Student: What surface does this minibinder cover on its target, a SnoaL-like domain protein from Alphaproteobacteria?

The target sequence is: MTLKSEIEKIDDGFFAALNAMFEGDVAPMEALWSHADDVIYMGPSPDLFHIGWKVTDQDWVAQGRALLGGSIKVLNRHVVLGDTLATVHHVAEASGQGDGSGIRMRGTNVYRHEGGAWKLIAHHSDPLPYIDL

The starting binder, 71 residues long, is: MSRAEKLKAAQERAEKYKAQYKEAERLIREVEDSGDDSPDAEQTLIDLKNEAGIAYWPYLFARAEIRKLQQ

Predicted complex (target, then binder):
């Protein structure tokens, strides 16, 4: 398996973890992230910008407990490979409970090779078009 | 349910979740404006930002539904 294919498989795991989180199960998301103090979780909420695993995990747990419902699927993505970092840039579609109509999301995941595994160290996402409150 | 009824329901949900977001945001500003930088205030800000984020997802879904129904 190529490194690009390995990163794509891990990133498939990110979207599966989001779908599990919408249903209240955050364990897959917690396993995907690095638990380091330098991870970054940003968006889609305008005020969301967390640095460090402790606060990032609090947010994922809170989202899971809210039983938000819905689903997300990747529509397009591109992988950029470095030595110890890889970035994945995507357009995705998030939908509420029910049919597949939804909102387009644009985002980036950054993975870092740590202790023999690739771990998520940054996630940033925003809706498209930009939606004002 | 008719298209008009679905639209009204989605608009009501959008207003509900927008109001929830704005209340969390107002409380965030109050803590920030207080100048309190204690560990308790920092945790309150985290909790409020998480509440805002939780309201934001269903707000986005309601807005997407409104856009679909108005086409």

Tutor: The binder's second helix lies across a largely nonpolar patch that includes the target's Phe22, Pro44, Leu68, Ala94 and Pro127, and along a target helix bearing Asp59, Ala62 and Ala66. Its first helix meets the target loop from Ser45 to Asp47. Every structure here, and every gain, loss or tie, is computed rather than measured. We compare each mutant with the template, meaning the best design so far.

Student: Can you tell me whether Tyr21→Lys, in the binder's first helix, improves or worsens binding?

Tutor: It is predicted to worsen it. Tyrosine hydrogen-bonds to the target's Ser45 and Asp47 and rests against Pro46 and Leu133. Lysine keeps only a salt bridge to Asp47, which apparently cannot replace a ring fitted against the loop.

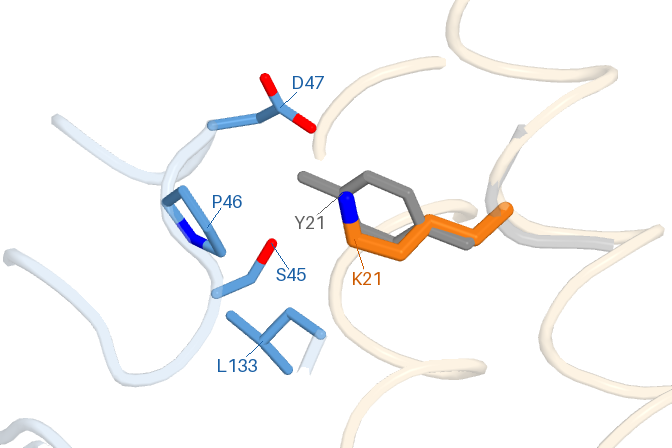
Binder mutation Tyr21→Lys beside target Ser45, Pro46, Asp47 and Leu133, with the old side chain gray, the new one orange and target residues blue. Each close-up shows one of several predicted models, with close polar atoms joined by dashes; a bond that most other predictions lack is treated as absent in the text.

Student: Does Ile54→Tyr, in the second helix, impair binding?

Tutor: Yes, predicted binding is severely impaired. Isoleucine sits against Ala62, Gln63 and Ala66 on the target helix. With tyrosine, the binder has no reliable placement. A rigid ring may fit poorly there, but there are no trustworthy new contacts to confirm that.

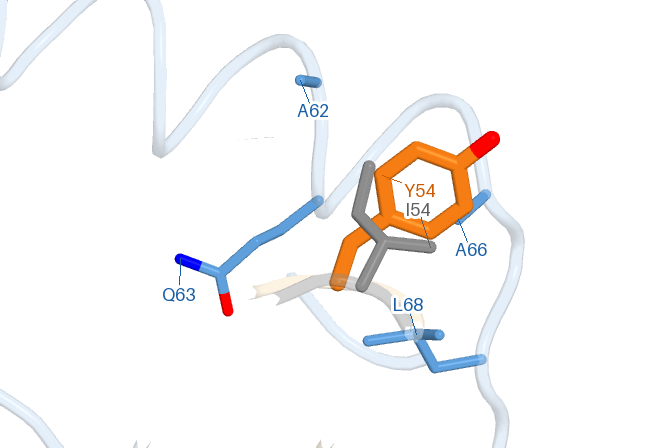
Binder mutation Ile54→Tyr with target Ala62, Gln63, Ala66 and Leu68.

Student: How does Gly53→Trp, next door, affect recognition of the target?

Tutor: Recognition improves greatly in the model. Glycine only grazes the target's Ser45. Tryptophan reaches Pro44, Leu48, Ala62 and Gln63, and hydrogen-bonds to Asp59. It probably fills vacant space, its ring burying nonpolar surface while its NH finds a polar partner. The binder's Gln43, Ile46 and Asn50 lose earlier contacts, yet this mutant becomes the template.

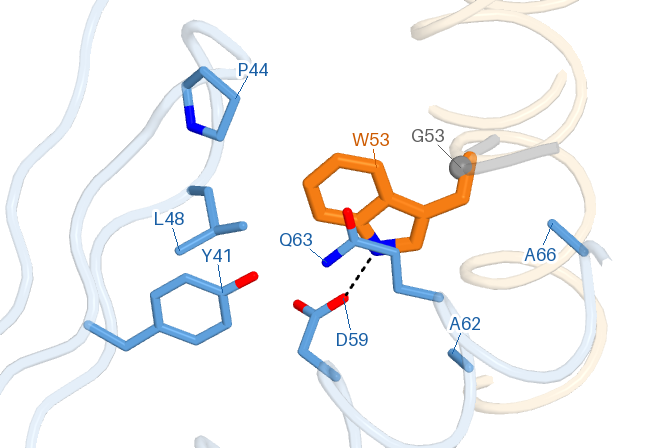
Binder mutation Gly53→Trp, with the old binder laid onto the new pose, among target Tyr41, Pro44, Leu48, Asp59, Ala62, Gln63 and Ala66.

Student: Choose one label for Tyr21→Gly: beneficial, detrimental, or neutral.

Tutor: Strongly detrimental, by prediction. The tyrosine's packing on the target's Ser45, Pro46 and Leu133 disappears, along with its hydrogen bond to Asp47. Glycine makes no lasting contact, and its flexibility may also loosen the first helix.

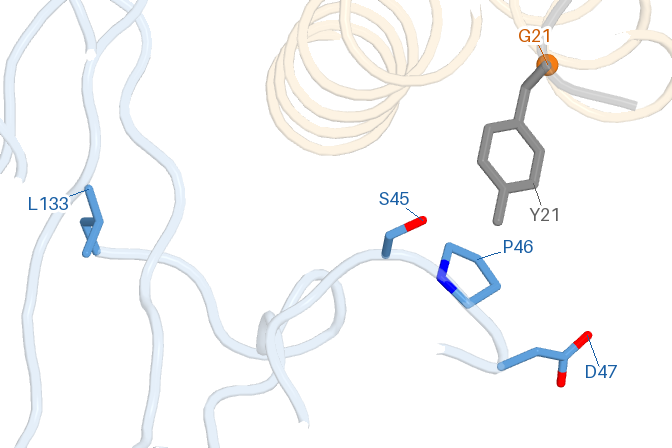
Binder mutation Tyr21→Gly with target Ser45, Pro46, Asp47 and Leu133.

Student: Can you tell me whether Lys18→Glu, also in the first helix, improves or worsens binding to the target?

Tutor: Neither; the prediction looks neutral. Lysine leans on Leu133, the target's last residue, while glutamate has no stable partner. Some contacts of the binder's Tyr21 fall away too, without an evident cost. Position 18 seems peripheral, and the template keeps lysine.

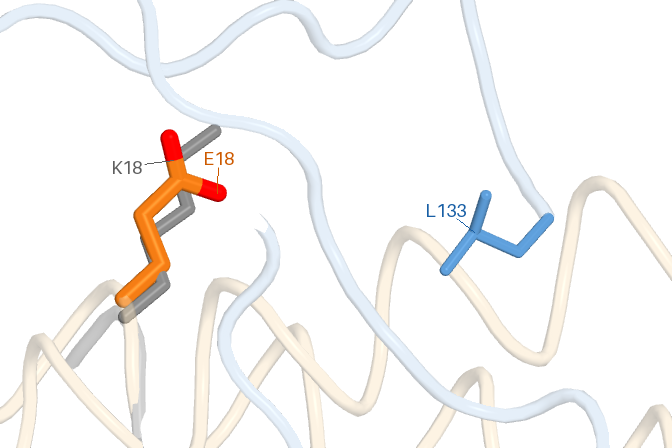
Binder mutation Lys18→Glu with target Leu133.

Student: Does Trp57→Phe, in the second helix, weaken binding?

Tutor: Yes, a large loss is expected. Tryptophan touches the target's Phe22, Pro44, Leu68, Ala94 and Met105 and hydrogen-bonds to Gln63. Phenylalanine retains only Pro44. Though still aromatic, it is probably too small to span this patch, and its ring cannot donate that hydrogen bond.

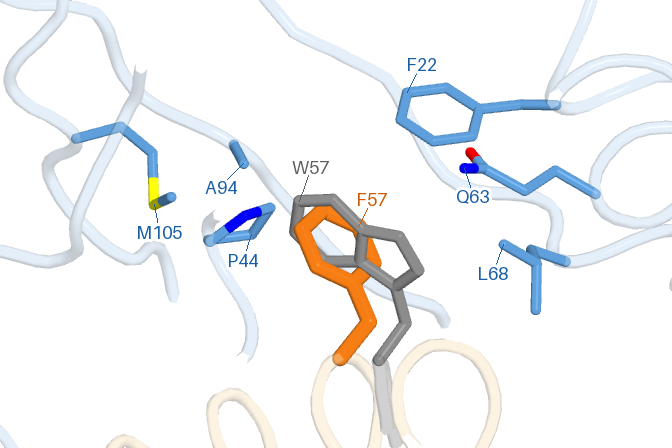
Binder mutation Trp57→Phe with target Phe22, Pro44, Gln63, Leu68, Ala94 and Met105.

Student: Help me understand the effect of Phe61→Trp, one turn further along, on recognition.

Tutor: Modelled recognition suffers badly. Phenylalanine lies over the target's Ala94, Ser95, Gly96 and Ile103. Tryptophan keeps Ser95 and Gly96 and reaches Phe22, but gives up Ala94 and Ile103. The larger ring seems unable to settle in the same place.

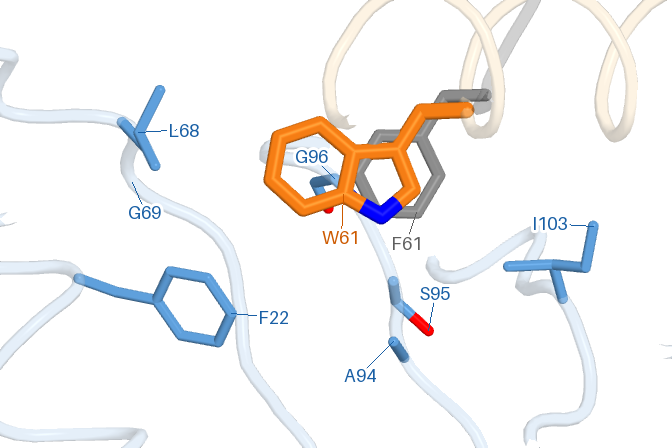
Binder mutation Phe61→Trp with target Phe22, Leu68, Gly69, Ala94, Ser95, Gly96 and Ile103.

Student: Is the neighbouring mutation Leu60→Glu beneficial, detrimental, or neutral?

Tutor: Highly detrimental, according to the calculation. Leucine nestles among the target's Ile103, Pro127 and Ile131, all nonpolar. With glutamate, the complex has no dependable arrangement. A plausible cause is the cost of taking a charge out of water and placing it against hydrocarbon.

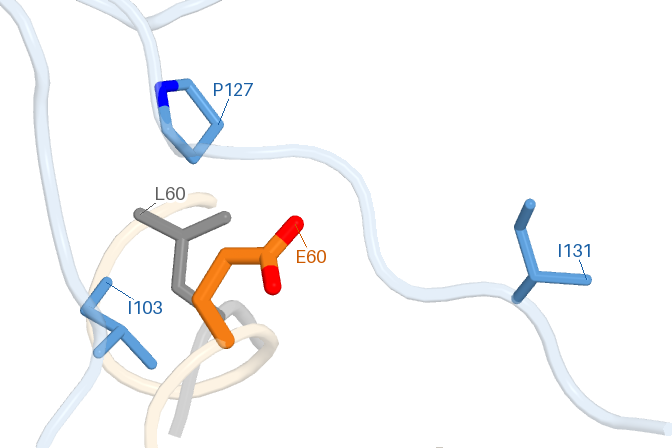
Binder mutation Leu60→Glu with target Ile103, Pro127 and Ile131.

Student: Will Lys68→His, near the end of the second helix, improve or worsen binding?

Tutor: Neither, as modelled. Both side chains merely brush the target's Ser101, so this position probably contributes little. A salt bridge appears between the binder's Lys49 and the target's Asp59 without a net gain. The template is unchanged.

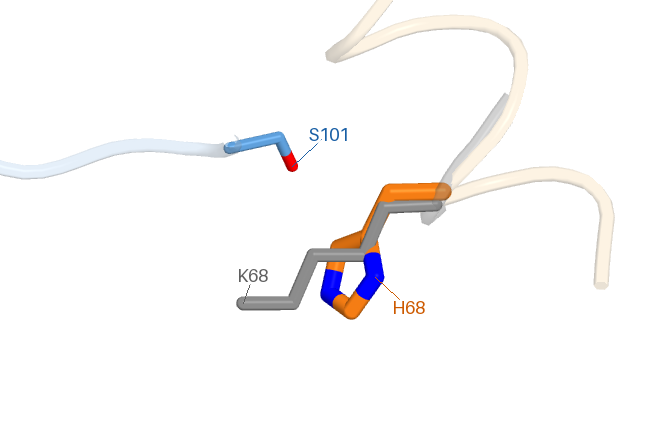
Binder mutation Lys68→His with target Ser101.

Student: Does Tyr21→Asp impair binding?

Tutor: Yes, computed binding is impaired. The ring's packing against the target loop and its hydrogen bond are gone, and aspartate puts a negative charge near the target's Asp47. Repulsion may contribute, but lysine is also unfavorable here, so the missing ring is the likelier common cause.

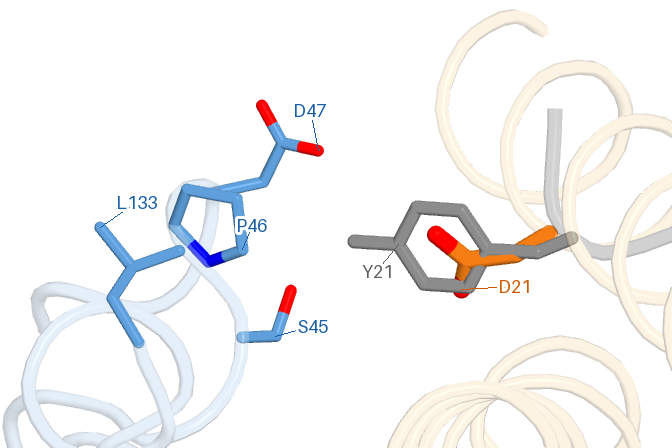
Binder mutation Tyr21→Asp with target Ser45, Pro46, Asp47 and Leu133.

Student: What does Leu60→Ser do to recognition?

Tutor: Recognition is predicted to fall sharply. Where leucine presses on the target's Ile103, Pro127 and Ile131, serine only skims the isoleucines. It is small, polar and uncharged, which suggests that losing nonpolar bulk is costly even without adding a charge.

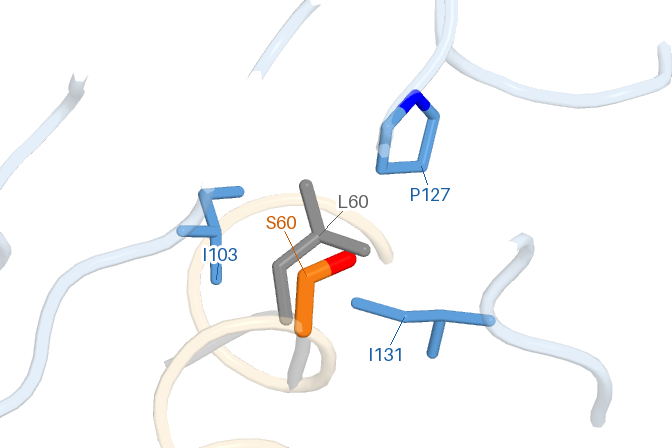
Binder mutation Leu60→Ser with target Ile103, Pro127 and Ile131.

Student: Which label fits Tyr21→Ala: beneficial, detrimental, or neutral?

Tutor: Detrimental, with a large predicted loss. Alanine holds none of tyrosine's contacts with the target's Ser45, Pro46, Asp47 and Leu133. Because alanine suits helices, flexibility alone is unlikely to explain the glycine result; the ring and hydroxyl seem to matter. The contacts don't explain why aspartate costs less than alanine.

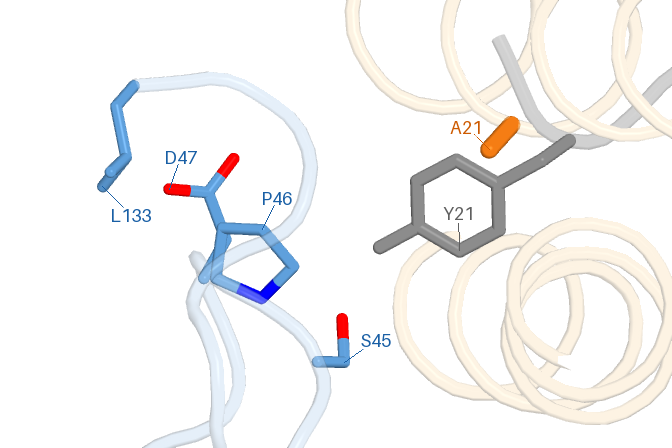
Binder mutation Tyr21→Ala with target Ser45, Pro46, Asp47 and Leu133.

Student: Can you tell me whether Leu60→Met improves or worsens binding?

Tutor: Neither; expected binding is about the same. Methionine keeps leucine's contacts with the target's Pro127 and Ile131 and exchanges Ile103 for Pro44. A flexible nonpolar chain of similar size apparently does the same job. Leucine stays in the template.

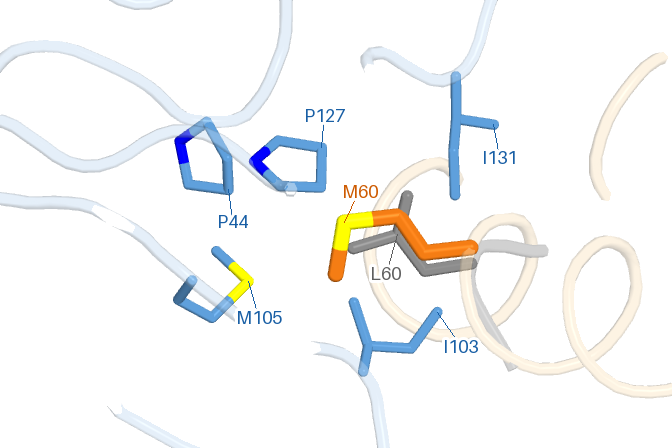
Binder mutation Leu60→Met with target Pro44, Ile103, Met105, Pro127 and Ile131.

Student: Does Asn50→Ala, in the second helix, hurt binding?

Tutor: No, it improves predicted binding. In the template, asparagine lies against the target's Ala62 and Arg65 and hydrogen-bonds to their backbone. Alanine gives up those bonds and touches Ala66, while the binder's Ile46 gains the target's Val61 and Ala62, and the binder's Ala64 gains Ile103. A small, helix-friendly residue may let the surfaces fit more snugly. Ala50 joins Trp53 in the template.

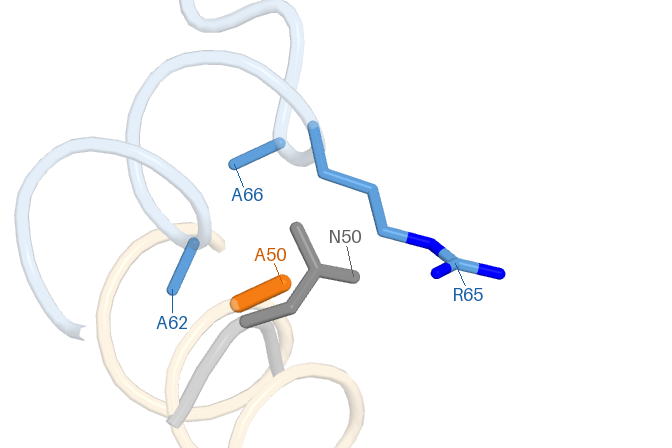
Binder mutation Asn50→Ala with target Ala62, Arg65 and Ala66.

Student: I wonder how Ile54→Arg affects recognition.

Tutor: Recognition improves in the prediction. Both residues rest on the target's Ala66, and arginine shows no salt bridge. The binder's Trp57 gains the target's Phe22 but loses Pro44 and Met105, while Phe61 gains Ala94. These shifts don't clearly explain the benefit. A flexible chain may fit where tyrosine's ring does not, although that mutant comes from a different template. Arg54 is carried forward.

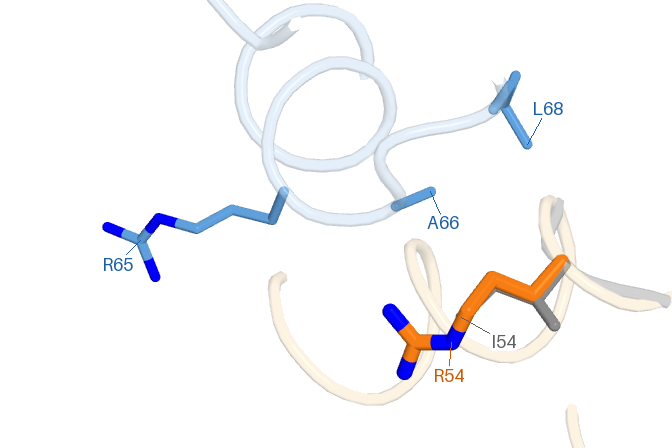
Binder mutation Ile54→Arg with target Arg65, Ala66 and Leu68.

Student: Choose one label for Leu60→Asp: beneficial, detrimental, or neutral.

Tutor: Detrimental, the model says. Aspartate touches the target's Ile103 and Pro127 just as leucine does, but presumably pays for holding a charge against nonpolar groups. The loss is milder than with glutamate or serine, though the template has since changed, so they aren't directly comparable.

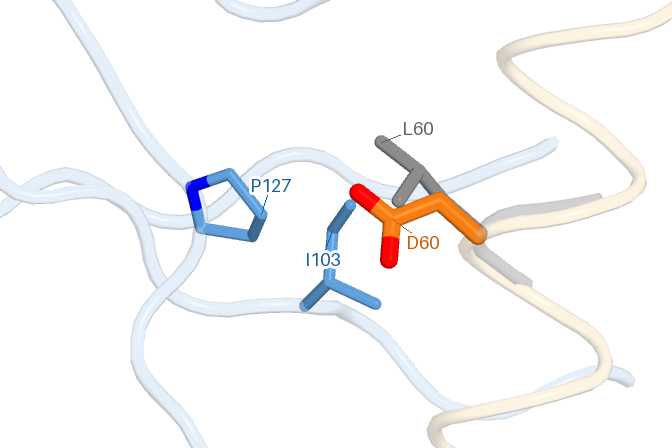
Binder mutation Leu60→Asp with target Ile103 and Pro127.

Student: Which design is best overall?

Tutor: The one carrying Gly53→Trp, Asn50→Ala and Ile54→Arg. Its predicted binding is far better than the starting binder's, and its interface is modelled with confidence.

Its sequence is: MSRAEKLKAAQERAEKYKAQYKEAERLIREVEDSGDDSPDAEQTLIDLKAEAWRAYWPYLFARAEIRKLQQ

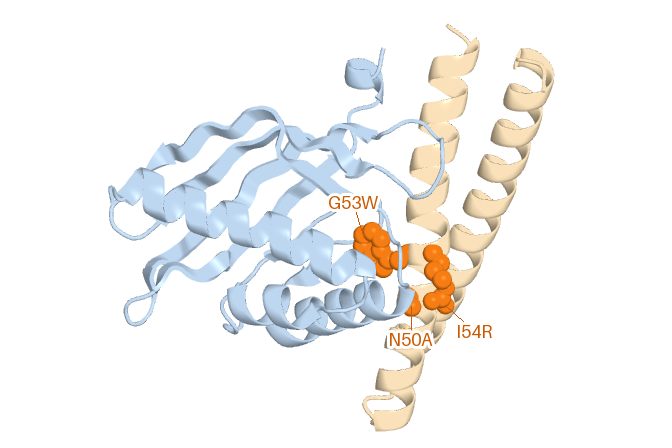
The whole final complex, with the target pale blue, the binder pale orange and side chains that differ from the start as orange spheres.

Student: So what does this target want from a binder?

Tutor: The predictions favor a nonpolar, aromatic-rich face on the second helix, with each side chain sized to its site. Binder position 53 favors tryptophan, covering the target's Pro44 and Leu48 and hydrogen-bonding to Asp59. Position 57 favors tryptophan against Phe22, Leu68 and Ala94, while 61 favors phenylalanine over Ala94 to Gly96 and Ile103. Position 60 takes leucine against Ile103 and Pro127, with methionine a comparable alternative.

Facing the target helix, alanine is preferred at binder position 50 and arginine at 54, the latter for uncertain reasons. On the first helix, Tyr21 supplies both packing and a hydrogen bond to the target's Ser45 to Asp47 loop. Binder positions 18 and 68 tolerate the changes examined.

The same predictions argue against replacing the binder's Tyr21 with small or charged residues, shrinking Trp57, enlarging Phe61, putting tyrosine at 54, or placing an acidic or small polar side chain at 60.